# Questions at the Interface: A Binder for a DUF4136 Protein

The target is a DUF4136 domain-containing protein from Abyssibacter: MSNRVRDGLLAVVVTLALAGCGHQEPPLSRMSELQMPPDDFAGVTHVEVYGNSDDLAGETGSEAVGAALQRLKIAGAAQYRYLSIEPAGTTFRVKVDLFTSEADAKEAFRGRHLPEALAMTESLPLGDDGFIVESIYAGVRSGRVTIEVRAVPPDARLRPFVTAYAAFLADIRAGKR

The working design at the outset is a 63-residue minibinder: DEEKKEAVKKELRGWNMTQLIAKLFETQWNLTSVFGHGKSPEWWEKQQIEFEATQEVIREKLQ

Co-folded model of the target and the binder:
């Protein structure tokens, strides 16, 4: 009884300590750390970066983006296009927002101006909150990170794609990436 | 403005609910993008009008 019970209590304490440390969001140094590698999803050939708030040079563009980030309470933003292999290829357009806090991310993700529309979406058990609109649109919040994904054209692989992205974000939160 | 919104609503009334929800979320995406700094005031007005029109049509169909 003694050693086995003691070993069990030590395992519980260590697990809780690791979980506590794992729930602290590690500092992100760049938005590119939130770009899912294309190899995480079968059938994606490459990723195009449409925009990344870390990479803005030029005077006018950087000031306007900085003001938008502050207004939206976003610490960093990026948009990506994940291109699939033909014959009937689709593009998964991804909007990644890193909010200044989880509270800000929660408020923005569901948005008060959309309650009727959200009520008609299918909930996804991904990240901390998720939804999907058939094969067209999906969103996931993982802590203070939100992703929203459009399949253009609509594609049944949207659900497995957003599932892979949510798993990637979970690995980041756990320190595995 | 109300005239522009009503014109958008007339088209949207022919859409199914899935299309309307996707359109609503697309306009929200545009209105919350930090990469719209090169867009004209007319582009921003269009996004806002379409967002509002889409919400109103969704509400009409739920009545």
């Amino acid at each position: 009884m003694s050693n086995r019970v003691r070993d069990g209590l030590l395992a519980v304490v260590v697990t809780l300590a690791l979980a506590g440390c794992g729930h602290q969001e590690p500092p992100l140094s760049r938005m590119s750390e939130l770009q899912m590698p294309p190899d995480d999803f079968a059938g994606v050939t490459h990723v195009e970066v449409y925009g990344n708030s870390d990479d803005l040079a030029g005077e006018t563009g950087s000031e306007a983006v900085g003001a938008a980030l502050q207004r939206l309470k976003i610490a960093g933003a990026a948009q990506y296009r994940y291109l699939s292999i033909e014959p009937a290829g689709t593009t998964f357009r991804v909007k990644v927002d890193l909010f200044t806090s989880e509270a800000d991310a929660k408020e923005a993700f569901r948005g008060r101006h959309l309650p009727e529309a959200l009520a008609m979406t299918e909930s996804l058990p991904l990240g901390d909150d998720g939804f999907i609109v058939e094969s067209i649109y999906a969103g996931v919040r993982s802590g203070r990170v939100t992703i929203e994904v459009r399949a253009v054209p609509p594609d049944a692989r949207l659900r497995p794609f957003v599932t892979a992205y949510a798993a990637f974000l979970a690995d980041i939160r756990a320190g595995k990436r | 403005d109300e005239e522009k919104k009503e014109a958008v609503k007339k088209e949207l009334r022919g859409w199914n609910m899935t299309q309307l929800i996707a359109k609503l979320f697309e306009t929200q995406w545009n209105l919350t993008s930090v990469f719209g700094h090169g867009k004209s005031p007319e582009w921003w007005e269009k996004q806002q009008i379409e967002f509002e029109a889409t919400q109103e049509v969704i509400r009409e169909k739920l009545q």

The site on the target combines two helical stretches, Ala64 to Leu72 and Gly111 to Ala117, with neighboring strands that include Gly51, Ala77 to Gln79, Arg93 to Lys95, Val133 to Tyr137 and Glu148 to Arg150. The binder meets it mainly through its helices 2, 3 and 4. Every structure here is a computer model, and every verdict on binding is a prediction drawn from such models, not a measurement. Each mutant is compared with the working design of its moment.

## Helix 3, helix 2 and helix 4 meet the target

Is the predicted binding of the binder to the target lower or higher after phenylalanine 35 to leucine together with histidine 37 to glutamine? Much lower, according to the model, so the working design stands. On helix 3, Phe35 lies against the target's Gly51, Asn52, Ser53, Ala77, Ala78 and Gln79; leucine keeps only Gly51, Ala78 and Gln79. His37 sits on Gly61 and Val65, where glutamine makes only faint contact. The smaller side chain at 35 probably fills the site less well, but the two mutations cannot be separated here.

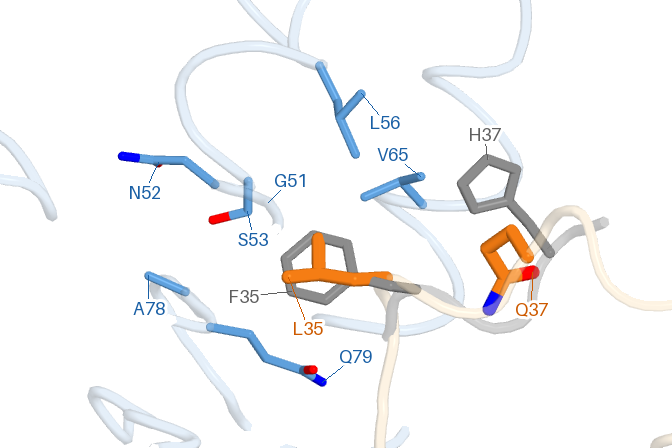
Close-up of phenylalanine 35 to leucine and histidine 37 to glutamine, with the old side chains gray, the new ones orange and target residues including Gly51, Val65 and Gln79 blue. These views use one predicted model apiece and draw its polar contacts as dashes; the text counts only contacts that most of the models share.

Classify the effect of leucine 24 to phenylalanine on predicted binding to the target as increased, decreased or unchanged. Essentially unchanged, and the mutation is not kept. On helix 2, both side chains rest on the target's Leu114. Either is apolar, which may be all this spot asks for.

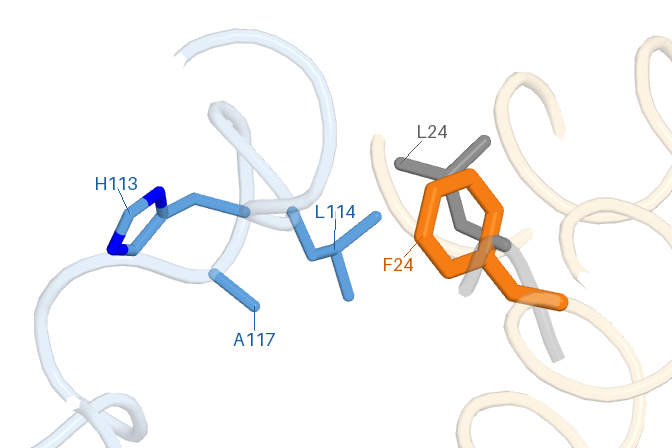
Close-up of leucine 24 to phenylalanine, with target residues His113, Leu114 and Ala117.

Does arginine 59 to leucine strengthen or weaken the modeled complex with the target? It does neither, and arginine stays. On helix 4, Arg59 forms a salt bridge with the target's Glu116. Leucine has no charge to offer and finds no steady partner, so the salt bridge seems to add little to the prediction.

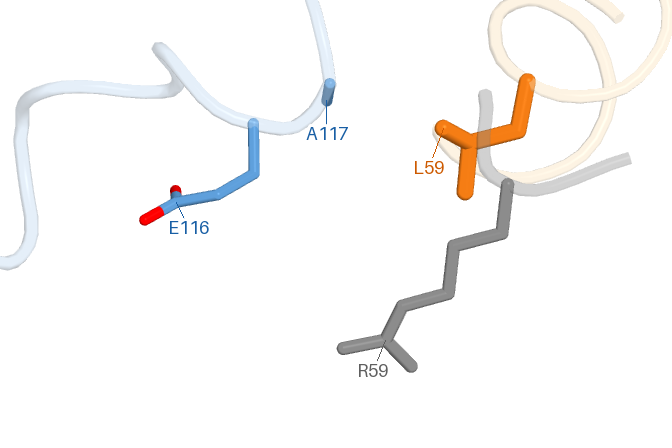
Close-up of arginine 59 to leucine, with target residues Glu116 and Ala117.

## The turn after helix 2, and helix 3 again

Is the predicted binding to the target lower or higher after serine 33 to alanine? Far lower, so serine remains. Ser33, in the loop after helix 2, hydrogen-bonds to the target's Gln79. Alanine has no hydroxyl group and only grazes that residue. Nearby, the binder's Trp29 also loses Gln79, and Thr32 loses its backbone hydrogen bond to the target's Lys95. Losing a polar partner for Gln79 is a likely part of the cost.

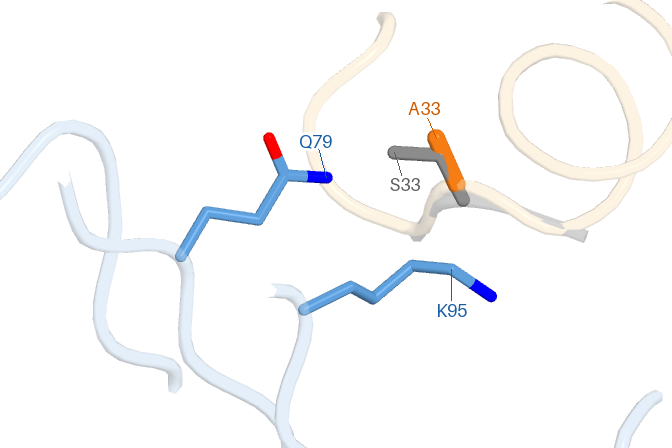
Close-up of serine 33 to alanine, with target residues Gln79 and Lys95.

Classify the effect of threonine 32 to valine on predicted binding as increased, decreased or unchanged. Decreased; the mutant is set aside. At the end of helix 2, Thr32 hydrogen-bonds to the target's Lys95 through both its side chain and its backbone. Valine is similar in size but lacks the hydroxyl, and it leans on Arg112 instead. An apolar side chain is probably a poor exchange beside a charged lysine.

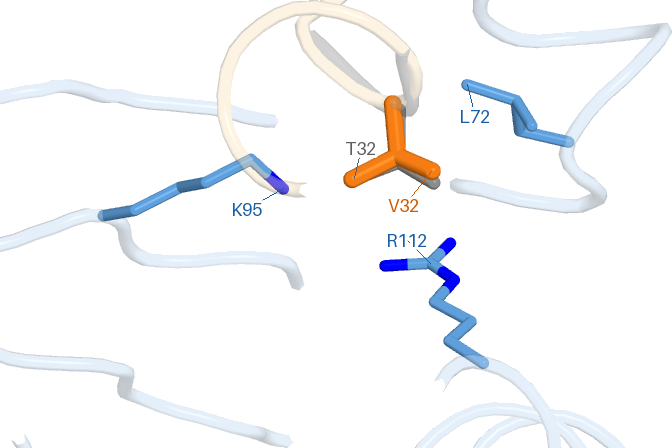
Close-up of threonine 32 to valine, with target residues Leu72, Lys95 and Arg112.

Does the pair isoleucine 21 to lysine and phenylalanine 35 to tryptophan strengthen or weaken the predicted complex? It weakens it, and neither mutation is carried forward. Lys21 still touches the target's Met120 and Val133 and gains a salt bridge with Glu134. Trp35 gives up Ala78 but reaches Leu56 and Val65. Elsewhere, the binder's Leu24 loses Leu114. New contacts evidently do not guarantee a better prediction, and the pair leaves open which mutation does the harm.

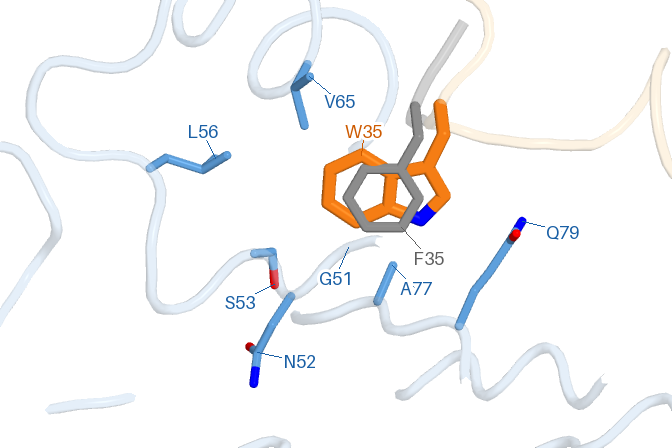
Close-up of phenylalanine 35 to tryptophan, with target residues including Gly51, Leu56, Val65 and Gln79.

## Charge, aromatics and the Met120 patch

Is the predicted binding lower or higher after arginine 59 to lysine? Neither; it is essentially the same, and arginine stays. Lysine keeps the positive charge, yet in the model it rests on the target's Leu114 rather than pairing with Glu116. As with leucine here, losing the salt bridge has no clear predicted cost.

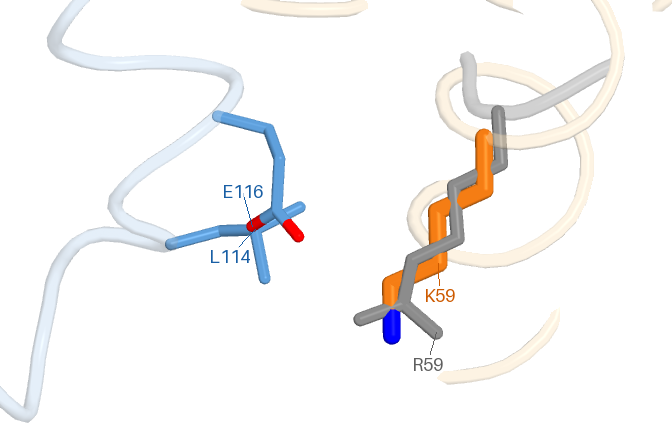
Close-up of arginine 59 to lysine, with target residues Leu114 and Glu116.

Classify the effect of phenylalanine 35 to histidine on predicted binding as increased, decreased or unchanged. Decreased, so phenylalanine is retained. His35 still covers the target's Gly51, Ala77, Ala78 and Gln79, and it gains a hydrogen bond to the backbone of Asn52, but it loses Ser53. This mutation stands alone, so the drop belongs to position 35. Histidine is aromatic but more polar, which probably suits this partly apolar surface less well.

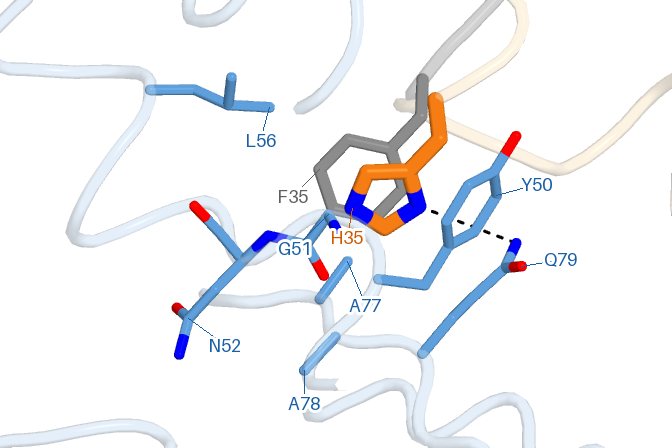
Close-up of phenylalanine 35 to histidine, with target residues including Gly51, Asn52, Ala77 and Gln79.

Does tryptophan 29 to serine strengthen or weaken the modeled complex? It does neither, and tryptophan stays in place. Trp29, on helix 2, spreads over the target's Gln79, Arg93, Val94, Lys95, Tyr137, Glu148, Val149 and Arg150. Serine makes only slight contact with three of these. After so large a loss, a drop in predicted binding would be no surprise, so the contacts do not explain the result.

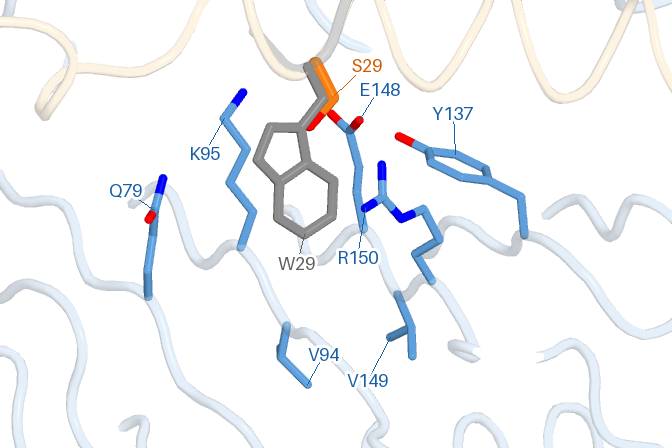
Close-up of tryptophan 29 to serine, with target residues including Gln79, Lys95, Tyr137 and Arg150.

Is the predicted binding lower or higher after methionine 17 to glutamine together with leucine 62 to valine? About the same, so both original residues stay. Gln17 and Val62 each still touch the target's Met120, though Val62 no longer reaches Glu116. The retained contact with Met120 may be why little changes.

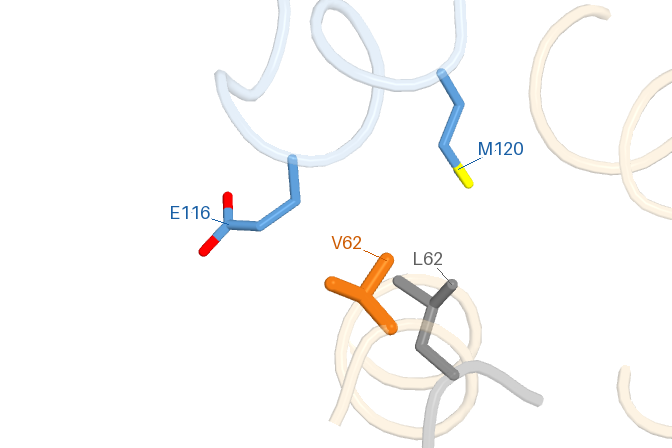
Close-up of leucine 62 to valine, with target residues Glu116 and Met120.

## Helix 4 and the tip of helix 3

Classify the effect of glutamine 55 to lysine plus leucine 62 to glutamine on predicted binding as increased, decreased or unchanged. Increased: both mutations enter the working design. Position 55 has no steady target contact before or after, while Gln62 gives up Leu62's hold on the target's Glu116 and Met120, keeping only a light touch on Glu116. These contacts do not account for the gain, and nothing here divides the credit.

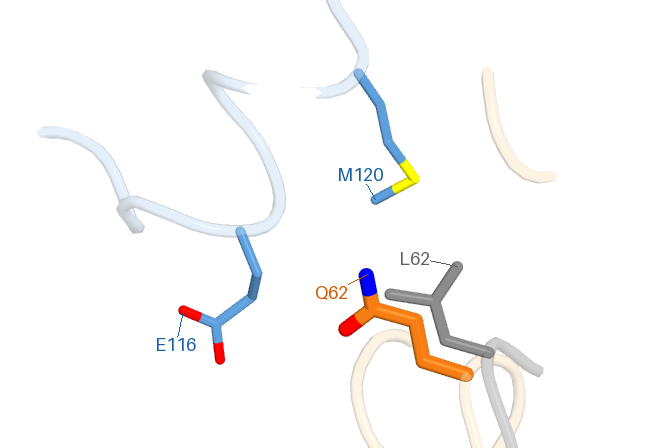
Close-up of leucine 62 to glutamine, with target residues Glu116 and Met120.

Does methionine 17 to leucine with phenylalanine 35 to leucine strengthen or weaken the predicted complex? It weakens it, and the working design keeps Met17 and Phe35. Leu17 holds on to the target's Met120, as methionine does. Leu35 keeps Gly51, Ala78 and Gln79 but loses Asn52, Ser53, Leu56 and Ala77. The reduced reach at 35 is the likelier cause, though the pair does not prove it.

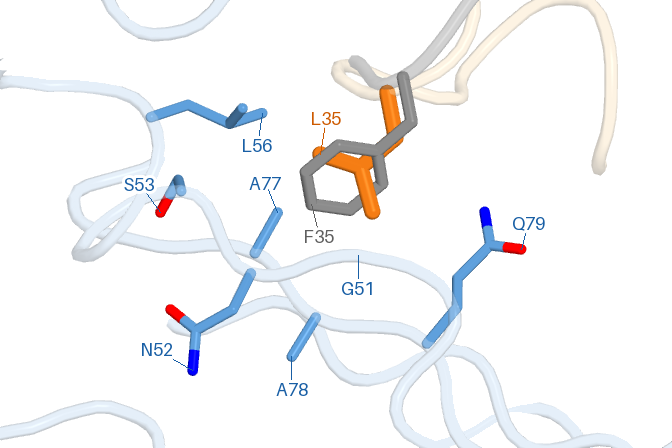
Close-up of phenylalanine 35 to leucine, with target residues including Gly51, Leu56, Ala77 and Gln79.

Is the predicted binding lower or higher after glycine 38 to alanine? Higher, so Ala38 joins Lys55 and Gln62 in the working design. Glycine has no steady target contact; alanine meets the target's Gly61. Nearby, the binder's Phe35 gains Val65 and His37 gains Ala64 and Ala68, while Thr32 loses its backbone hydrogen bond to Lys95. A small apolar side chain probably suits this close contact.

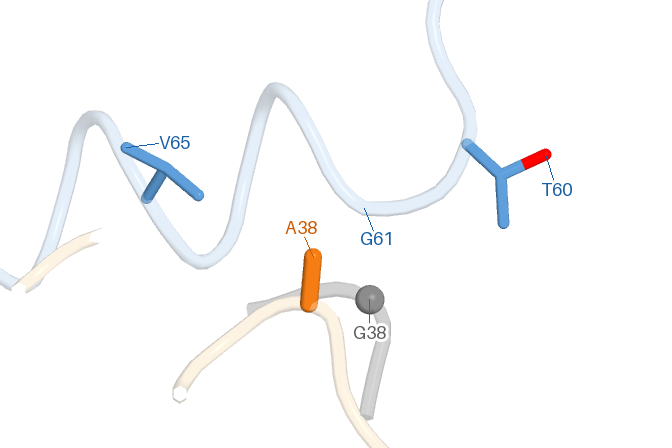
Close-up of glycine 38 to alanine, the old binder laid onto the new pose, with target residues Thr60, Gly61 and Val65.

## Helix 3 beside the strands, helix 2 beside the helix

Classify the effect of phenylalanine 35 to asparagine with alanine 38 to isoleucine on predicted binding as increased, decreased or unchanged. Decreased, and by a large margin; Phe35 and Ala38 stay. Asn35 only skims the target where phenylalanine had covered Gly51 to Ser53, Val65 and Ala77 to Gln79. Ile38 moves from Gly61 to Thr60. A small polar side chain is probably a poor replacement at 35, but the share due to isoleucine is unknown.

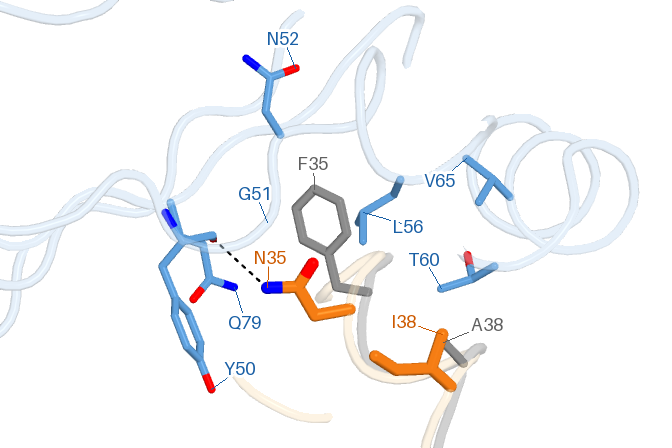
Close-up of phenylalanine 35 to asparagine and alanine 38 to isoleucine, with target residues including Gly51, Leu56, Thr60 and Val65.

Does phenylalanine 25 to leucine strengthen or weaken the modeled complex? It does neither, and phenylalanine is kept. Leu25 loses the target's Ala117 but still meets Leu114, Val133 and Tyr137. An apolar side chain of either shape seems adequate.

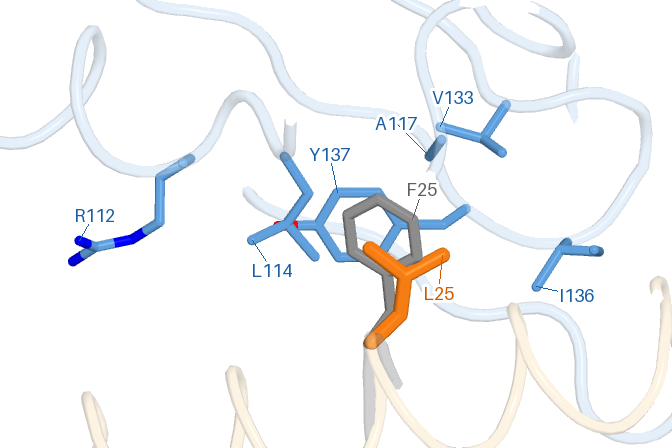
Close-up of phenylalanine 25 to leucine, with target residues including Leu114, Ala117, Val133 and Tyr137.

Is the predicted binding lower or higher after isoleucine 21 to alanine together with arginine 59 to valine? Neither; it is about the same, and the working design is unchanged. Ala21 keeps the target's Met120 but loses Ala117 and Ile136. Val59 gives up the salt bridge and barely meets Glu116. The pair suggests that neither lost contact matters much to the prediction, unless opposing effects cancel.

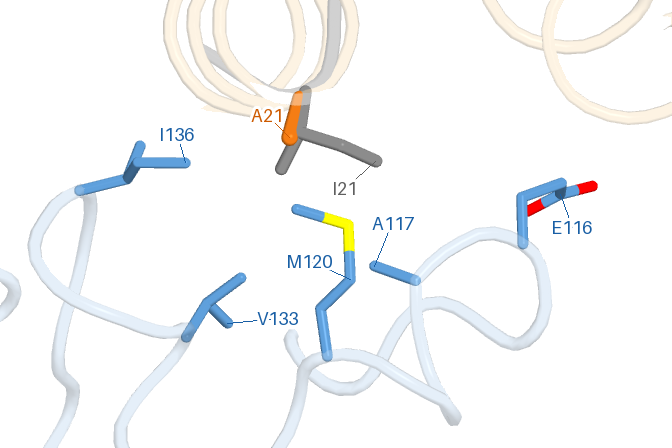
Close-up of isoleucine 21 to alanine, with target residues including Ala117, Met120, Val133 and Ile136.

## The best design as a whole

The best design carries glycine 38 to alanine, glutamine 55 to lysine and leucine 62 to glutamine, and is predicted to bind better than the starting one: DEEKKEAVKKELRGWNMTQLIAKLFETQWNLTSVFGHAKSPEWWEKQQIEFEATKEVIREKQQ

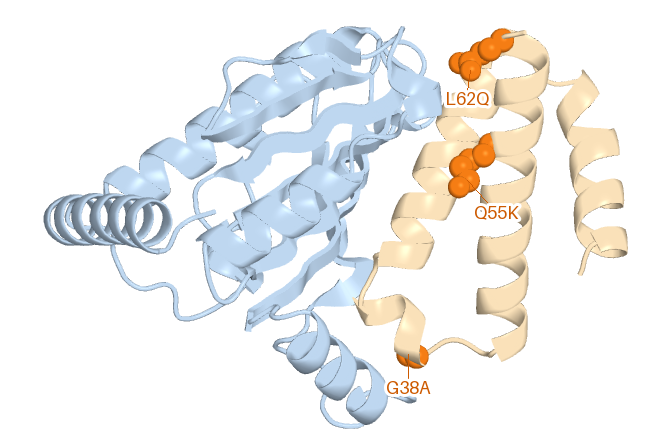
The whole final complex, with the target pale blue, the binder pale orange and the side chains that differ from the start as orange spheres.

## What this target wants from a binder

The predictions favor phenylalanine at binder position 35, set against the target's Gly51 to Ser53 and Ala77 to Gln79. Every replacement tried there is predicted to do worse, though only histidine was tested alone. Next to it, they favor a small alanine at 38 over glycine; bulkier isoleucine remains doubtful, having been tried only alongside asparagine 35.

At the turn, hydroxyl side chains look valuable: serine at 33 for Gln79 and threonine at 32 for Lys95. The apolar swaps tried at both places are predicted to cost binding. Thr32's backbone bond seems less essential, since the better alanine 38 mutant lacks it.

Positions 24 and 25 accept either leucine or phenylalanine, and position 59 tolerates losing its salt bridge with Glu116. Serine at 29 also passes, but with so much contact lost, that is weak grounds for giving up tryptophan. Lysine 55 and glutamine 62 are favored as a pair, with their separate shares unknown. Above all, the predictions advise against shrinking or adding polarity at 35, and against removing the hydroxyls at 32 and 33.